# Minibinder mutations against UPF0235 protein GX267_09580

The target was UPF0235 protein GX267_09580 from Fibrobacter sp.

Target sequence: MKNCSIEIRLKPRAKKDQIQLSEDGTLEVSVTSPPVDNKANQHLIKLLADKLDLPKRSLEIIRGEHCRNKVISVEGLSGDEIIQRLKQ

Starting binder: SIPLEELIEGIRDSIEYALEGDPYALEILGALIRPAEEILRRERRRISRRDIRALRRLIREARREAPKKTPEAVKRLIEIFSEILRILRRVARQ

Predicted starting complex, target first:
Amino acid sequence: MKNCSIEIRLKPRAKKDQIQLSEDGTLEVSVTSPPVDNKANQHLIKLLADKLDLPKRSLEIIRGEHCRNKVISVEGLSGDEIIQRLKQ
Amino acid sequence: SIPLEELIEGIRDSIEYALEGDPYALEILGALIRPAEEILRRERRRISRRDIRALRRLIREARREAPKKTPEAVKRLIEIFSEILRILRRVARQ
């Protein structure tokens, strides 16, 4: 019913986990995990799921598995709801 | 199966990580081998016979280098994927 895609830029090997909206509207997600696809990608999904108060299964990387720029599908929230939770 | 343009972006990003001295450079670059093989099979009609031979040779060499786990192998993998990137960018512009 509610399904939304969000674009993010992943920053692996960061000093701390962090989710930030840049001035240009880009969602930057920092994770401490190394940029090995499985580790950083798994960490990304967990961090976003926790922030959005969703189960991990509701999130899926649908584009950019090997890229810094990724598209993630989110089941269960509208785009507006996602933005509101990320700002909290 | 990933789009050609997505693989191109992934190769570029992975080379950048490796050039920055990431300690996982071999694993990062090595993870591109299978996607590159898939693109080669899928996009053959868009690729000249000469470039197909070059890509096959480069992928084979990448498979030999990835297990070596040495700084020299990282340097070689960067060179290999830089050439693959150049070829795939040419294919994408067609």

All structures and binding changes here are computational predictions, not experimental observations.

## E9H and Y17W

With E9H and Y17W in helix 1, the variant was predicted to bind far worse than the starting design, the first incumbent. Binder Glu9 had packed on target Cys67 and hydrogen-bonded to Asn69, while binder Tyr17 lay against target Pro12, Pro35 and Arg68. No reliable pose emerged to show which change mattered.

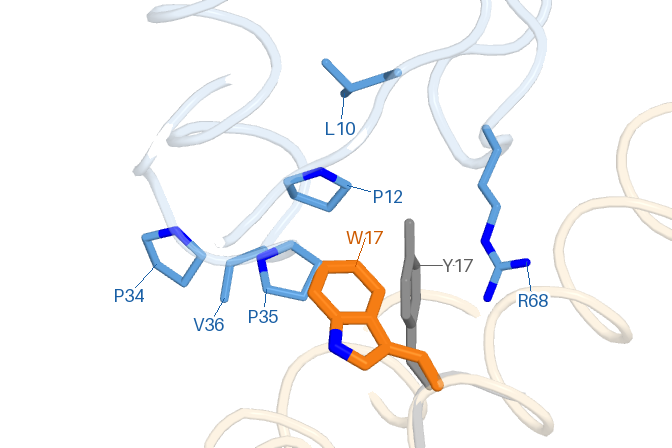
Y17W laid onto the earlier pose near target Pro12, Pro35 and Arg68, with the old side chain gray, the new one orange and target residues blue. Dashes in these pictures mark polar contacts in a single prediction; a bond that most other predictions lack is treated as absent in the text.

## E20N and Y24D

The predicted effect of E20N and Y24D was roughly neutral. In the binder's loop, Asp24 kept tyrosine's packing on target Val36, lost Pro34 and turned the Arg13 contact into a salt bridge, perhaps an even trade. Binder Asn20 lost a marginal contact with target Arg68, and binder Asp22 left target Pro35. The incumbent stayed.

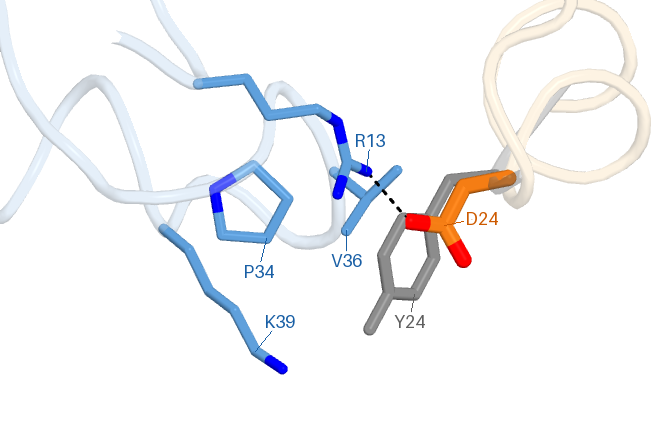
Y24D beside target Arg13, Pro34 and Val36.

## E6Q and Y24F

E6Q with Y24F gave a far poorer predicted binder that could not be placed confidently. Glu6, in binder helix 1, had packed on target Arg63 and Gly64 and hydrogen-bonded to the Gly64 and Glu65 backbone. Glutamine removed its charge, while phenylalanine removed only binder Tyr24's hydroxyl.

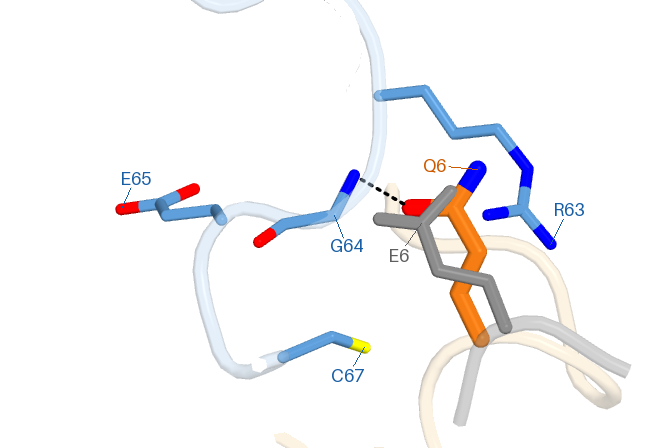
E6Q beside target Arg63, Gly64 and Glu65.

## D13S and Y24V

The variant carrying D13S and Y24V was predicted to bind much worse, and its pose was uncertain. Asp13, in binder helix 1, had packed on target Arg68 and hydrogen-bonded to its backbone. Shorter, neutral serine may not have held that site, though valine also removed the binder's ring at position 24.

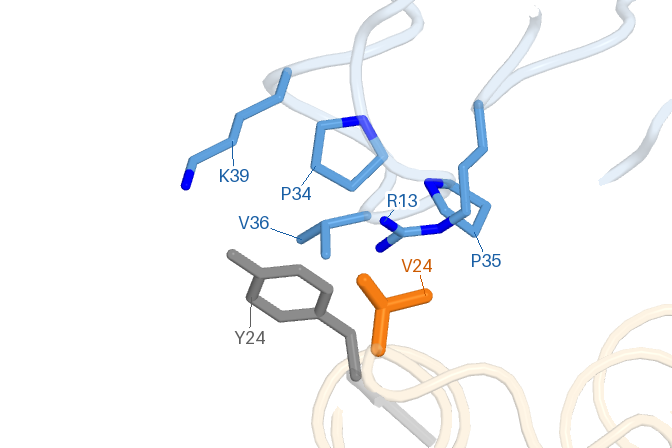
Y24V laid onto the earlier pose near target Arg13, Pro34 and Val36.

## Y17W and D22Y

Combining Y17W and D22Y had a strongly negative predicted effect, leaving no dependable pose. Binder loop residue Asp22 had packed on target Pro35 and formed a salt bridge with Arg13, which tyrosine cannot do. Two bulkier side chains may also have crowded target Pro35.

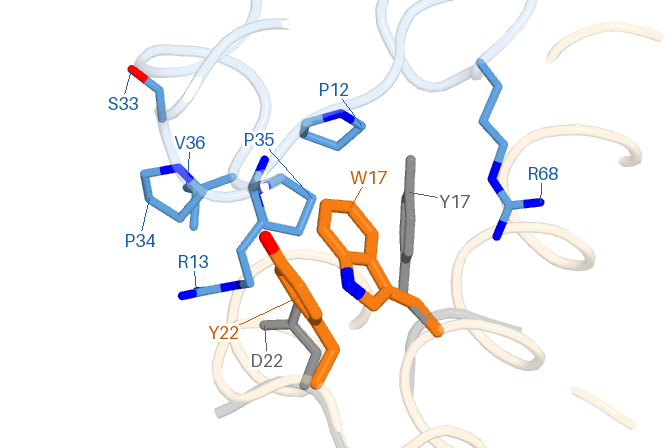
Y17W and D22Y laid onto the earlier pose near target Pro12, Arg13, Pro35 and Arg68.

## E9H and G10N

E9H plus G10N made a much poorer predicted binder, with no settled placement. Binder Gly10 had only grazed target His66 and Cys67. Asparagine might have been too large there, but the loss of binder Glu9's carboxylate was equally plausible as a cause.

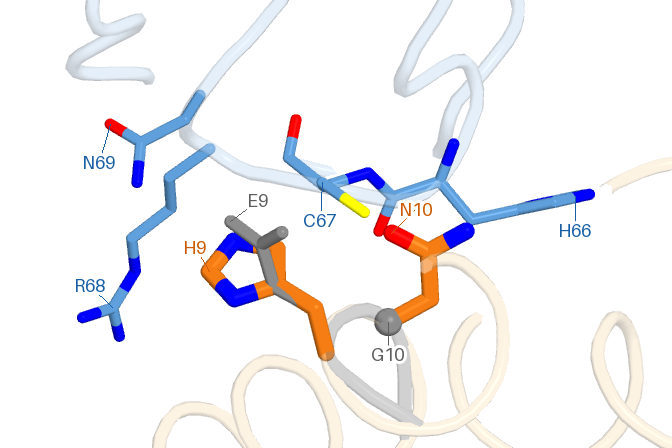
E9H and G10N laid onto the earlier pose near target His66, Cys67 and Asn69.

## G10N and P35Y

For G10N with P35Y, the predicted effect was sharply negative. Binder Gly10 and binder Pro35, in helix 2, had each brushed target His66. Both replacements added bulk, but without a trustworthy pose, crowding remained a guess.

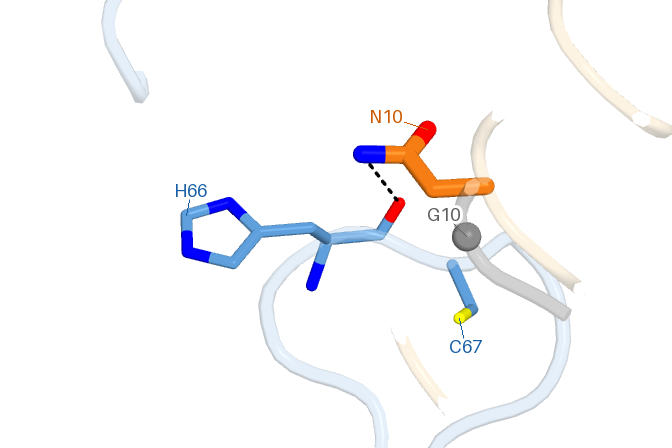
G10N beside target His66 and Cys67.

## E6Q and E9L

Together, E6Q and E9L were predicted to make binding far worse, and no convincing complex formed. The binder lost two acids near target Arg63, and leucine could not replace binder Glu9's hydrogen bond to target Asn69.

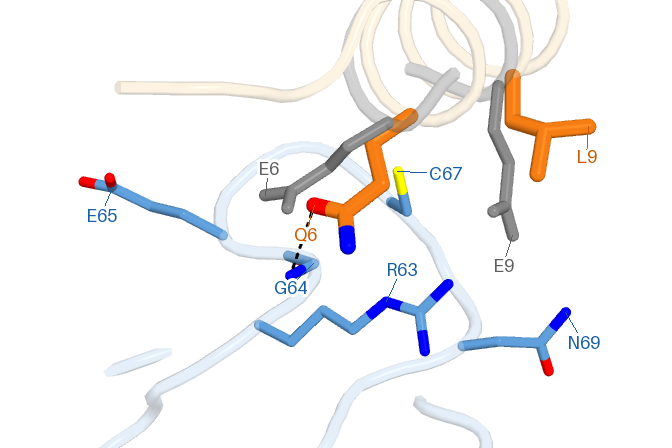
E6Q and E9L beside target Arg63, Gly64, Cys67 and Asn69.

## E6Q and I28F

E6Q paired with I28F yielded a far poorer predicted binder with an unresolved pose. Ile28, in binder helix 2, had rested on target Pro35, where a ring may have fitted badly. However, every variant containing E6Q had fared this poorly, casting suspicion on that mutation.

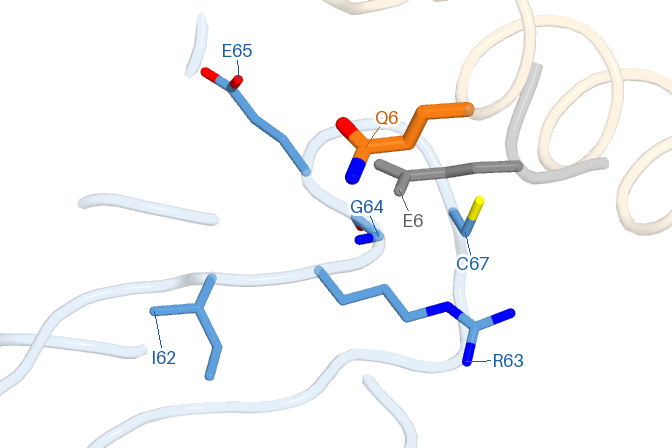
E6Q near target Ile62, Arg63, Gly64 and Glu65.

## E16D and E27K

The variant with E16D and E27K was predicted to bind far better and became the incumbent. In binder helix 2, Glu27 had scarcely reached target Val36; Lys27 packed on it and formed a salt bridge with target Asp37. Reversing the charge probably suited that acidic spot, although neither mutation was tested alone.

In binder helix 1, the shorter Asp16 lost glutamate's salt bridge with target Arg68, but binder Glu20 gained one. Binder Asp22 also began packing on target Arg13.

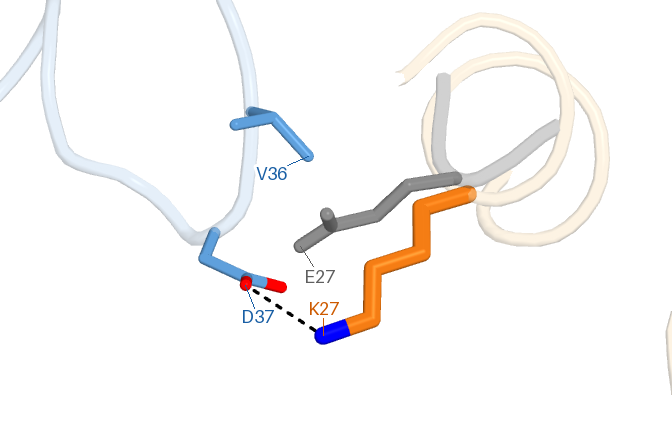
E27K beside target Val36 and Asp37.

## D13L and P23E

D13L and P23E had a large negative predicted effect, with no credible pose. Leucine's side chain could not replace binder Asp13's polar hold on target Arg68. Glutamate also removed binder Pro23, which had packed on target Arg13 in the starting design and may have stiffened the binder's loop.

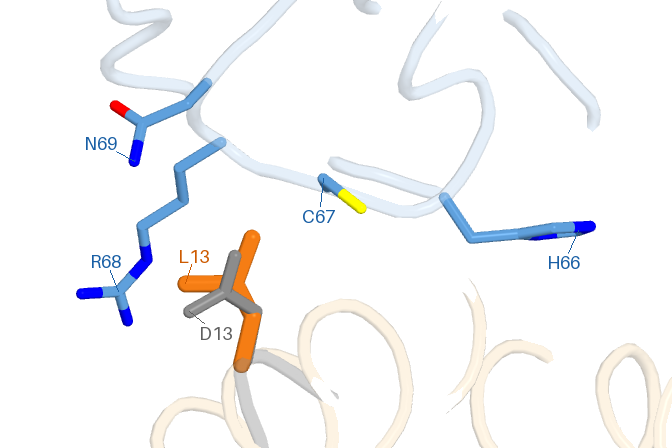
D13L laid onto the earlier pose near target Cys67, Arg68 and Asn69.

## R12E and L26H

R12E with L26H produced a better predicted binder, and both were carried forward. Neither position, in binder helices 1 and 2 respectively, touched the target steadily before or after. Elsewhere, binder Asp13 gained a salt bridge with target Arg68 as binder Glu20 lost its own, and binder Tyr24 left target Pro34. These shifts did not clearly explain the gain.

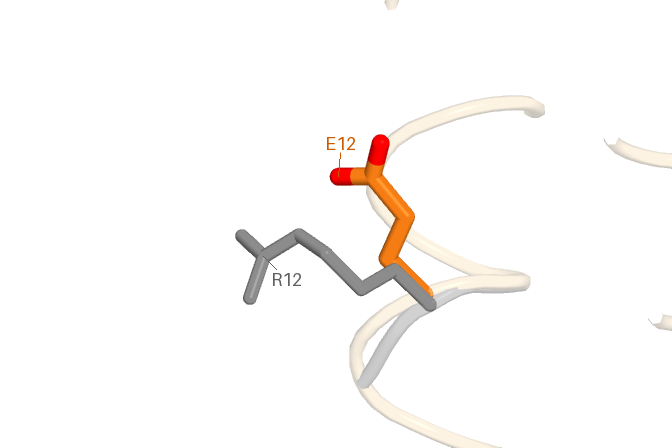
R12E, with no target residue close enough to draw.

## D22E and I39V

The predicted effect of D22E and I39V was positive, making this variant the incumbent. Like aspartate, binder Glu22 packed on target Arg13 and Pro35 and formed a salt bridge with Arg13. Binder position 39, in helix 2, stayed clear of the target. Glutamate's longer reach may have helped, but the unchanged contacts left the cause open.

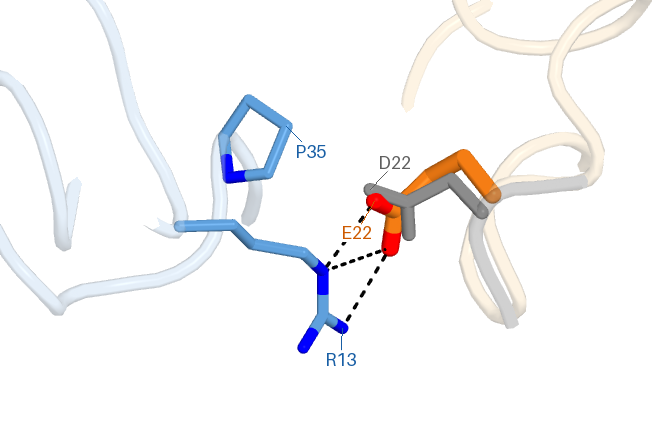
D22E beside target Arg13 and Pro35.

## Y17M and L32H

With Y17M and L32H, the variant was predicted to bind worse than the incumbent. Binder Met17 kept target Pro35 but lost Pro12 and Arg68, suggesting that a flexible chain covered this patch less well than tyrosine. His32, in binder helix 2, packed on target His66 as leucine had, while binder Lys27 lost its packing on target Val36.

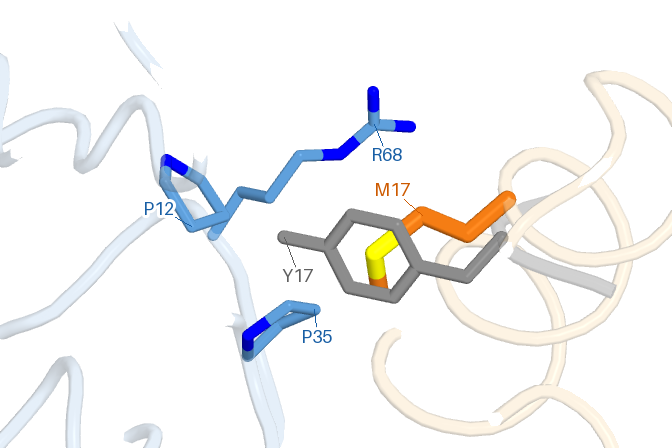
Y17M beside target Pro12, Pro35 and Arg68.

## E9R and Y17E

The E9R and Y17E variant was a much poorer predicted binder. In the incumbent, binder Glu9 had a salt bridge with target Arg63 alongside its Cys67 and Asn69 contacts. Arginine, possibly repelled by Arg63, merely grazed Cys67. Binder Glu17 kept target Pro35 and formed a salt bridge with Arg68, but lost tyrosine's packing on Pro12 and Arg68.

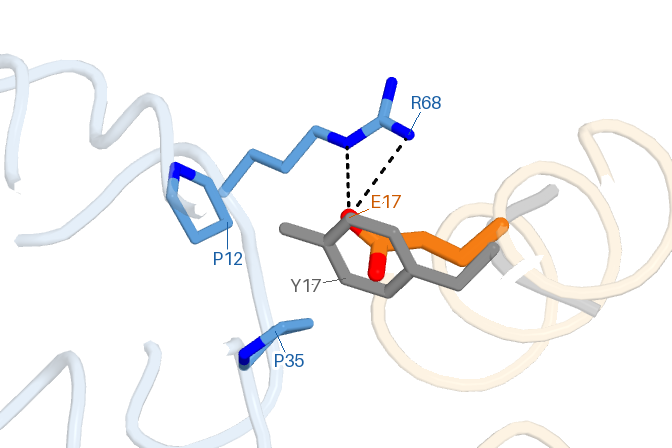
Y17E beside target Pro12, Pro35 and Arg68.

## E9P and A31T

E9P and A31T left the variant predicted to bind far worse. Binder Pro9 still packed on target Cys67 but lost the bonds to Arg63 and Asn69, and proline can also strain a helix. Thr31, in binder helix 2, only skimmed target His66, as alanine had, so position 9 seemed the likelier cause.

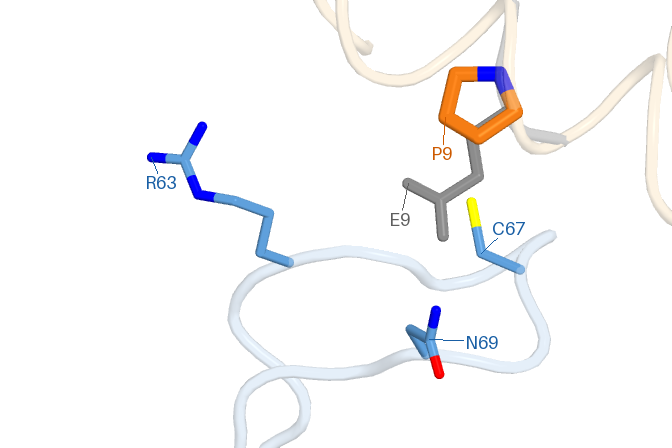
E9P beside target Arg63, Cys67 and Asn69.

## The resulting design

The best design carried R12E, E16D, D22E, L26H, E27K and I39V. It had a confidently modelled interface and was predicted to bind far better than the start.

Final binder: SIPLEELIEGIEDSIDYALEGEPYAHKILGALIRPAEEVLRRERRRISRRDIRALRRLIREARREAPKKTPEAVKRLIEIFSEILRILRRVARQ

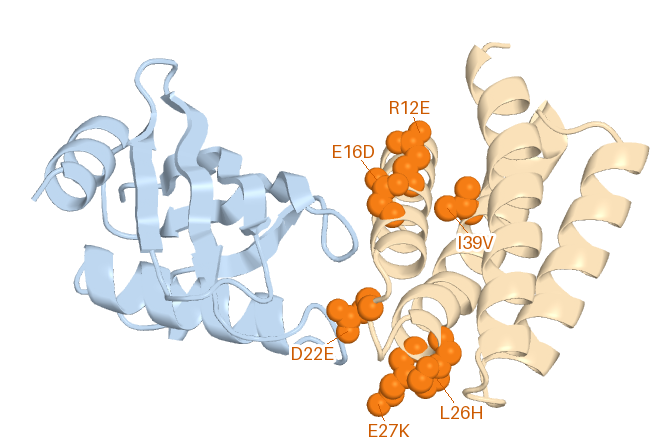
The whole final complex, with the target pale blue, the binder pale orange and side chains that differ from the start as orange spheres.

## What this target wants

The predictions favored acids along binder helix 1: Glu6 at the target's Gly64 backbone, Glu9 at Arg63 and Asn69, and Asp13 at Arg68. Binder Tyr17 spanned target Pro12, Pro35 and Arg68, and variants with tryptophan, methionine or glutamate there all did worse.

The favored design also matched charges, with binder Glu22 facing target Arg13 and binder Lys27 facing target Asp37. Binder Tyr24 and Ile28 covered the target's Pro34–Val36 loop, and binder Leu32 packed on target His66. Position 24 appeared more flexible, accepting aspartate in one variant.

Because mutations came in pairs, individual effects remained inferences. On that basis, the predictions argued against removing the binder's acids at 6, 9, 13 or 22, replacing Tyr17, or putting asparagine in place of Gly10.